Designing a small helical binder for an archaeal DUF4258 protein

The surface that the binder covered, on a DUF4258 domain-containing protein from Archaea, was made of several strands and the helices beside them. It carried many lysines and arginines, interspersed with nonpolar side chains. The binder was a 76-residue minibinder with two helices. Every structure and every change in binding described here was predicted by computation, and none was measured in a laboratory.

The target sequence: MDKEELEEKLKRASEIKFTNHSLFQMKARHIPKDTIVEFVRNERPFDFTIEKDPRGKKYTIGYRISNSRDQYITLKFKNEDIYIITAIISSKKVIDKIRKRLGRWRKKRM

The starting binder: ERSFFSPEEIRERRAEFQEALEDVLDFVEELLKKAGSAEDAEDIIAFAQQLYDDLYEHFFGDREIEELLEEEEEEQ

Backbone model:
Amino acid sequence: MDKEELEEKLKRASEIKFTNHSLFQMKARHIPKDTIVEFVRNERPFDFTIEKDPRGKKYTIGYRISNSRDQYITLKFKNEDIYIITAIISSKKVIDKIRKRLGRWRKKRM
Amino acid sequence: ERSFFSPEEIRERRAEFQEALEDVLDFVEELLKKAGSAEDAEDIIAFAQQLYDDLYEHFFGDREIEELLEEEEEEQ
Repeated sequence: MDKEELEEKLKRASEIKFTNHSLFQMKARHIPKDTIVEFVRNERPFDFTIEKDPRGKKYTIGYRISNSRDQYITLKFKNEDIYIITAIISSKKVIDKIRKRLGRWRKKRM
Repeated sequence: ERSFFSPEEIRERRAEFQEALEDVLDFVEELLKKAGSAEDAEDIIAFAQQLYDDLYEHFFGDREIEELLEEEEEEQ
């Protein structure tokens, strides 16, 4: 999947839904729900990664907030809806480090 | 099916999650000791937040999504 295919898939999605965990963590992180909806609906990602596993694909997508801060959103697609798994705010260039660390944790704990 | 996990499986998963979380906190503490600026510390915290959420999703995430899907009456 390339970036253009991801953008089309995000655009076609019917609803954006949030898990209870994601809402709880976003509140603690001071990330408004409406901000996530706005990014997913109206902004173009600058980068993304896909993690594939038997339970489906997970997309971690980066959106620019400013020159020094990015919004990272992790989501899944199910039944033409988007399910938000996590959202964080970080500086640029953390997306690859996140994926490497997660791979190590999964192998170690599984 | 009534549930993905039995009460015993949930307790076991919580224990594994707790052990993994302790490892994450130790690693984050080491990184923060080496942070050279407030911006570095903020990035380390964001990285830890992402790790925590992905760890939680690994152990419990399918249950949350499937509960949301079951609210859509279309499938019984």

At the start, the binder's first helix lay against the target's R101, W105 and R109. Its second helix made most of the contacts, reaching from the target's I98 and L102 across the strands to K17. Each variant was built on the best design so far and compared with it.

The first variant combined L to F at position 51 with D to E at position 53, and computed binding went down. The binder's L51 had rested on the target's L102, while its D53 had hydrogen-bonded to the target's H21 and T86 and formed a salt bridge with R29. The variant could not be placed reliably, so its contacts were unknown. Either larger side chain might have disturbed a close fit.

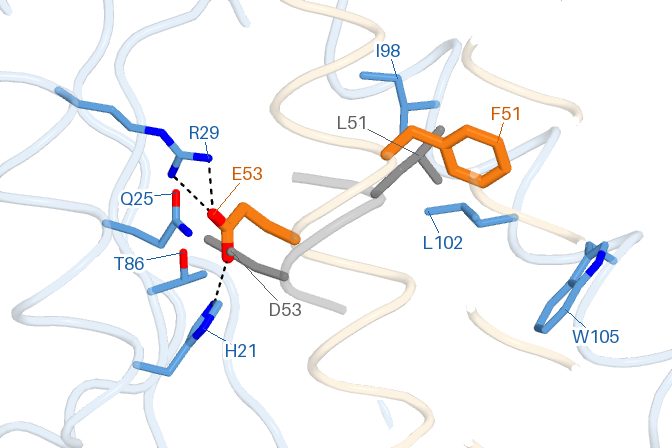
Positions 51 (L to F) and 53 (D to E) are shown with old side chains in gray, new ones in orange, and target residues including H21, R29, T86 and L102 in blue. Throughout, dashed lines are the polar contacts of just the one model drawn; the text goes by what most predictions agree on, which may be fewer bonds.

With A to V at position 46, E to R at position 57 and D to S at position 62, computed binding fell, again without a dependable structure. The binder's A46 had touched the target's S90, and its two acids had formed salt bridges within the target's cluster of R55, K58 and K76. Reversing one charge and removing the other plausibly suited that positive patch poorly.

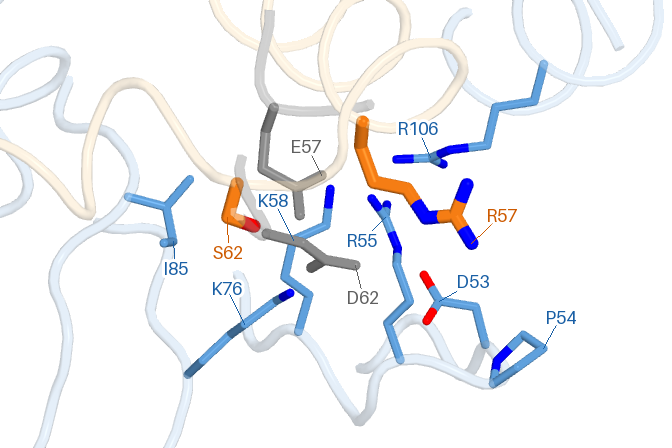
E to R at position 57 and D to S at position 62 are overlaid on the earlier pose, near the target's R55, K58 and K76.

Next came Q to I at position 50, E to D at position 57 and L to V at position 68. Computed binding went up, and all three were carried forward. The binder shifted, and its I50 lay against the target's T86 and I88, giving up the glutamine's hydrogen bond to T74. The shorter acid at 57 kept salt bridges to the target's K58 and K76 but lost R55. The binder's V68 only grazed the target's N20, where leucine had touched T19 and Y83. Isoleucine may have suited its partly nonpolar surroundings, but no substitution could be credited alone.

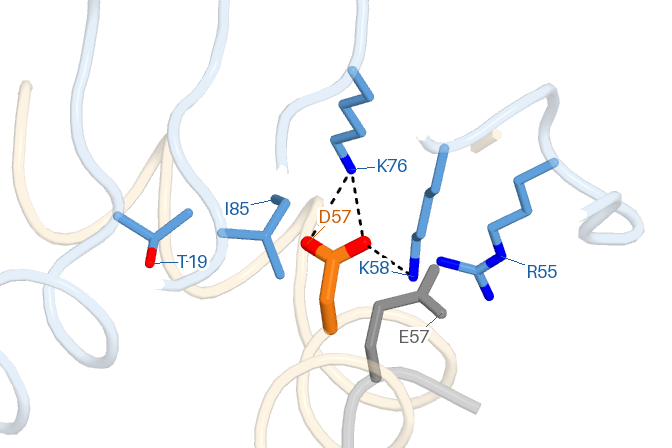
E to D at position 57 is shown with the target's R55, K58, K76 and I85.

Pairing F to L at position 27 with F to Y at position 47 sent computed binding down. The binder's F27 had leaned on the target's R104 and W105, whereas leucine found no lasting partner. At 47, tyrosine touched the target's I98 in place of R101 and L102, and the binder moved. A lost aromatic contact or an added hydroxyl could each have been responsible.

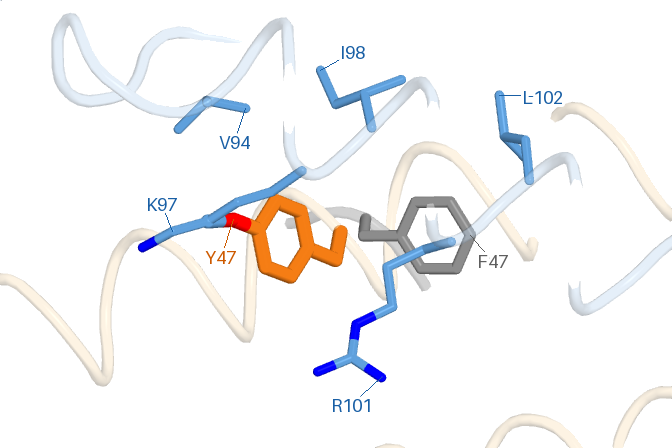
F to Y at position 47 is shown with the target's I98, R101 and L102.

L to W at position 51, on its own, lowered computed binding. The leucine had been lying against the target's W105, and with tryptophan the complex became uncertain. Together with the earlier phenylalanine, this suggested too little room for an aromatic ring there.

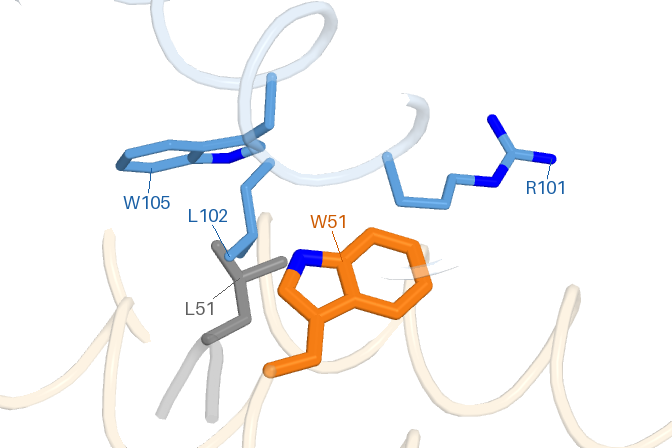
L to W at position 51 is shown beside the target's R101, L102 and W105.

After D to G at position 23 and D to I at position 53, computed binding dropped. The binder's D23 had touched the target's W105 and formed a salt bridge with R109, while glycine scarcely reached W105. Isoleucine at 53 sat against the target's Q25 and T86 but could not make the aspartate's hydrogen bonds to H21 and T86. Both sites lost polar interactions, and glycine may also have loosened the helix.

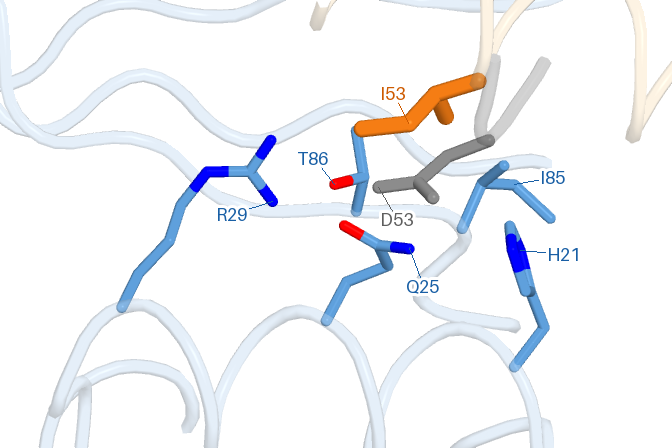
D to I at position 53 is shown among the target's H21, Q25, R29 and T86.

A variant with A to L at position 20 and F to W at position 27 left computed binding about level. The binder's A20 had only brushed the target's W105 and R109, and leucine made no consistent contact. Tryptophan at 27 lost the target's R104 but stayed against W105, so another aromatic ring seemed acceptable. Neither substitution was kept.

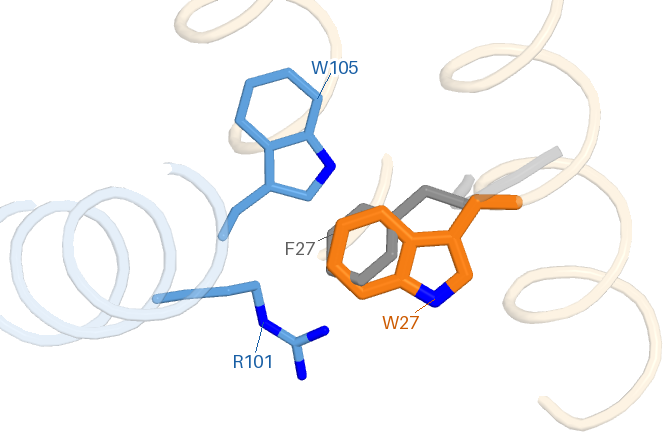
F to W at position 27 is shown near the target's R101 and W105, with the old binder overlaid on the new pose.

For F to N at position 27 together with D to K at position 62, computed binding declined, and no trustworthy placement emerged. The substitutions removed the ring that met the target's R104 and W105, and the acid that paired with its R55 and K78. A lysine might have been repelled there, though the two effects could not be separated.

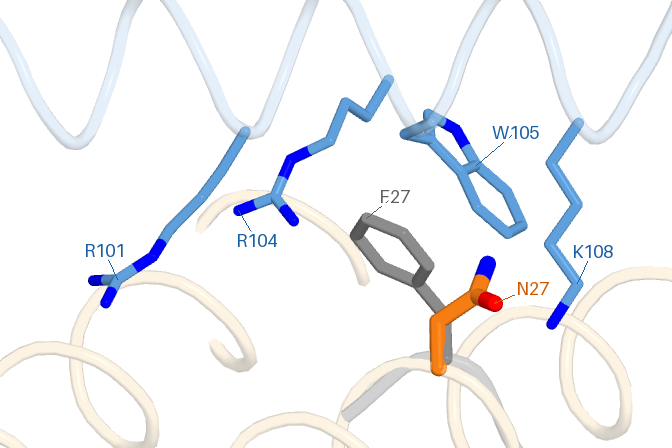
F to N at position 27 is overlaid on the earlier pose, near the target's R104, W105 and K108.

The single substitution Q to D at position 49 raised computed binding sharply, and it was carried forward. Glutamine had simply rested against the target's R29, whereas aspartate formed a salt bridge with it. The binder also resettled: its I50 reached the target's I98, its L51 reached L102, and its D53 gained a hydrogen bond to Q25, although some contacts were lost, including the salt bridge from its D40 to K97. The new charge pair probably helped both directly and by reseating the helix.

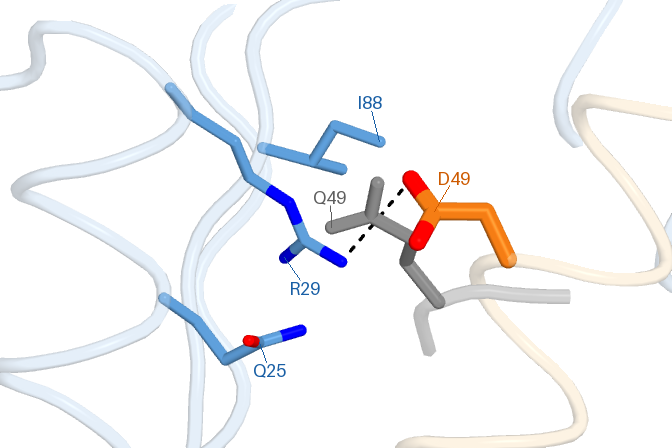
Q to D at position 49 is shown with the target's Q25, R29 and I88.

Another variant carried H to D at position 58, D to Q at position 62 and I to L at position 65, and computed binding went far down. The binder's D58 kept a backbone hydrogen bond to the target's R55 and added a salt bridge. However, its Q62 hardly reached R55, which the aspartate had lain against, and its L65 kept the target's Y83 but lost K78. An extra salt bridge thus did not guarantee a gain, and these modest losses did not clearly explain so large a fall.

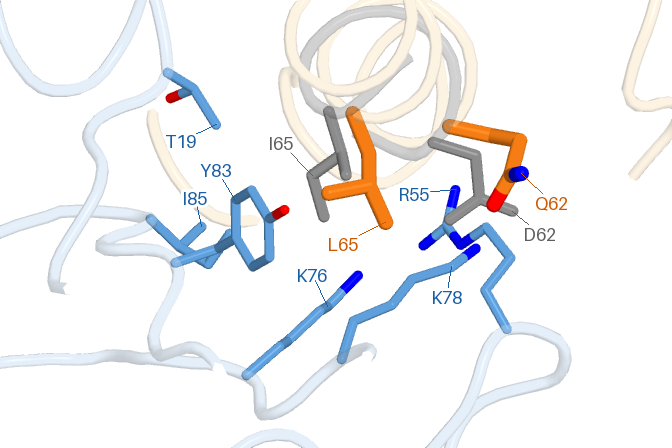
D to Q at position 62 and I to L at position 65 are shown with the target's R55, K76, K78 and Y83.

With L to I at position 69 and E to A at position 74, computed binding rose, and both joined the best design so far. The binder's I69 still touched the target's K78 but no longer Y83, and position 74 had no persistent contact before or after. Elsewhere, the binder's D62 gained a salt bridge to the target's K76. That may have helped, but the contacts at the substituted sites did not explain the gain.

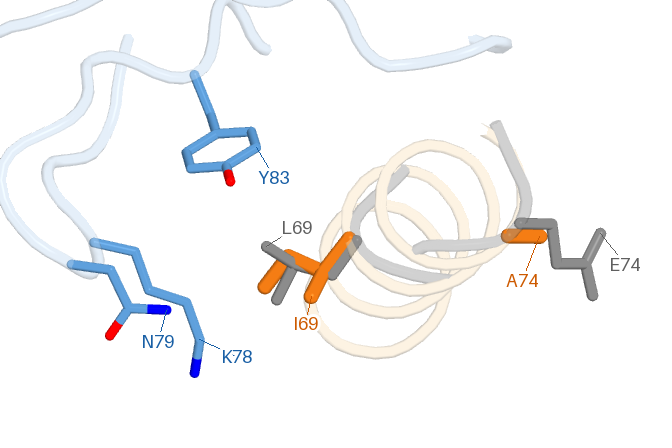
L to I at position 69 and E to A at position 74 are shown with the target's K78, N79 and Y83.

D to E at position 43 made little difference to computed binding and was not kept. Both acids formed a salt bridge with the target's K97, and the longer one also touched V94. The site appeared to accept either length.

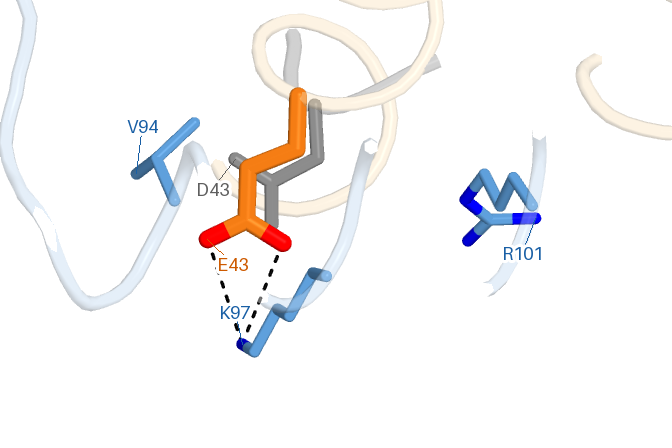
D to E at position 43 is shown with the target's V94, K97 and R101.

F to M at position 59 brought computed binding down, although neither side chain had a regular contact with the target. The neighboring binder residue H58 lost its backbone hydrogen bond to the target's R55, and the binder's V68 lost K17. The phenylalanine may have supported the binder's own shape, but direct contacts offered no explanation.

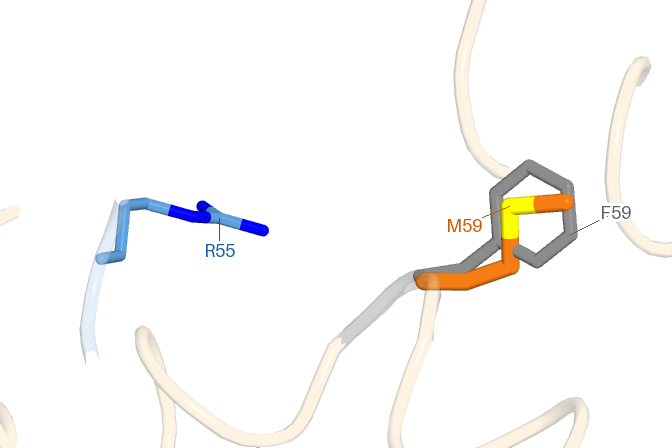
F to M at position 59 is shown near the target's R55.

When E to F at position 39 was tried alone, computed binding fell steeply. The glutamate had held no steady partner, and the new ring lay against the target's K97 and R101. Meanwhile the binder's D40 lost its salt bridge to R101, its F47 lost the target's L102, and its F27 lost K108. The ring probably displaced better interactions, while also removing a negative charge near a positive surface.

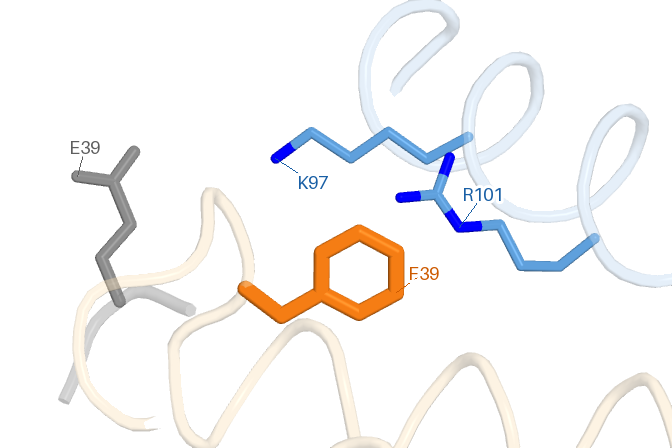
E to F at position 39 is shown by the target's K97 and R101, with the old binder overlaid on the new pose.

Combining E to F at position 39 with D to E at position 43 also took computed binding far down. The binder's E43 kept the salt bridge to the target's K97 and touched V94, but its F39 again lay on K97 and R101, and its D40 again lost R101. Since the substitution at 43 had been neutral alone, the phenylalanine was the likely cause.

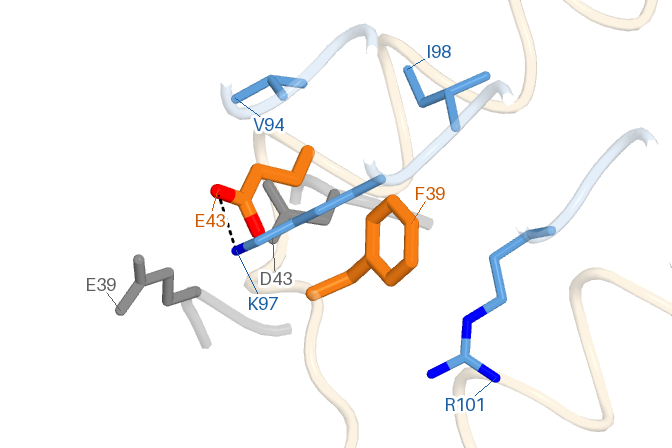
E to F at position 39 and D to E at position 43 are shown with the target's V94, K97, I98 and R101.

F to M at position 27, F to Y at position 47 and Y to T at position 56 together produced a large drop in computed binding, with no reliable structure. The binder's F27 had contacted the target's W105 and K108, its F47 had met I98, R101 and L102, and its Y56 had rested on H21. Two rings were gone and the third was more polar, so the blame could not be assigned.

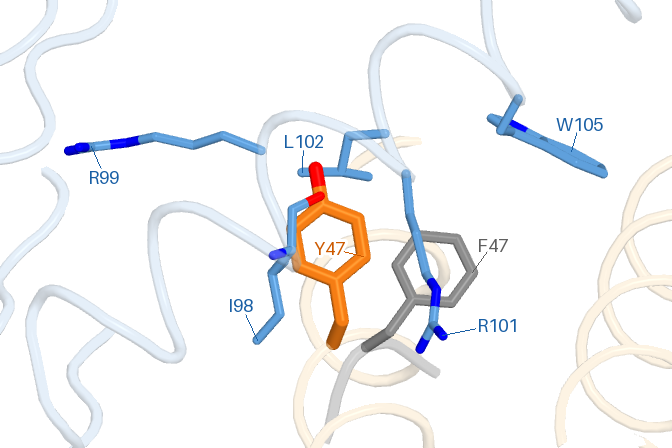
F to Y at position 47 is overlaid on the earlier pose, among the target's I98, R101, L102 and W105.

With D to E at position 23, D to A at position 57 and E to Y at position 64, computed binding plunged, and the binder's placement was uncertain. Its D23 had paired with the target's R109, its D57 with K58 and K76, and its E64 had hydrogen-bonded to T19 and the backbone of H21. Removing two well-connected acids was a plausible cause, though lengthening the third might also have mattered.

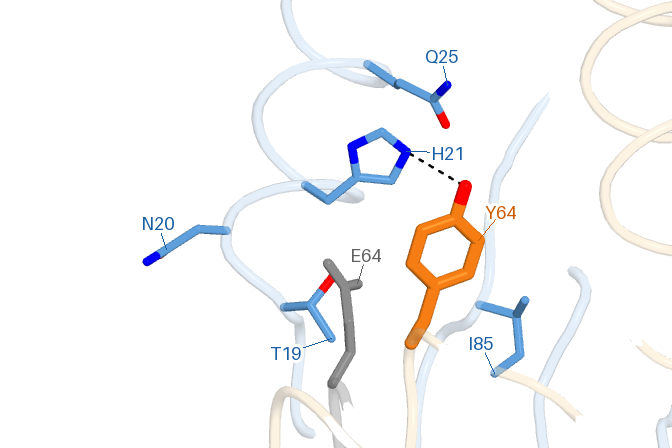
E to Y at position 64 is shown with the target's T19, N20 and H21.

The best design overall was the one completed by the substitutions at 69 and 74. It differed from the start by D49, I50, D57, V68, I69 and A74. Its computed binding was far above that of the starting binder, and its interface was predicted with confidence.

The final binder: ERSFFSPEEIRERRAEFQEALEDVLDFVEELLKKAGSAEDAEDIIAFADILYDDLYDHFFGDREIEEVIEEEEAEQ

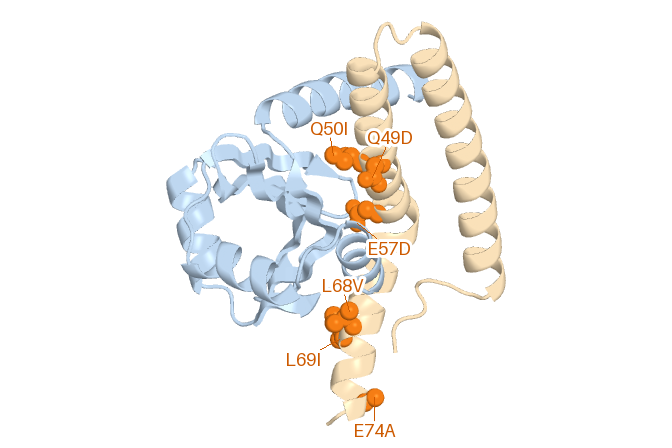
The whole final complex is shown with the target in pale blue, the binder in pale orange, and side chains that differ from the start as orange spheres.

Taken together, the predictions favored a nonpolar core bordered by acids. In the core, they favored binder F47, I50 and L51 against the target's I88, I98, L102 and W105, with an aromatic ring at binder position 27 also meeting W105. Further along, binder I65, V68 and I69 covered the target's Y83 and nearby lysines.

Among the acids, the clearest single gain came from binder D49 facing the target's R29. The favored design also set binder D53 against the target's H21, Q25, R29 and T86, binder D54, D57 and D62 against the cluster of R55, K58 and K76, and binder E64 against T19 and H21. Binder D23, D40 and D43 paired with the target's R109, R101 and K97, respectively. Many of these positions changed only in combination or not at all, so their individual importance was less certain.

The predictions argued against a bulky ring at binder position 51, phenylalanine at 39 and methionine at 59. More tentatively, they argued against tyrosine at 47, losing the ring at 27, replacing D53, and putting neutral or positive side chains at 57 and 62, where the target offered positive charge.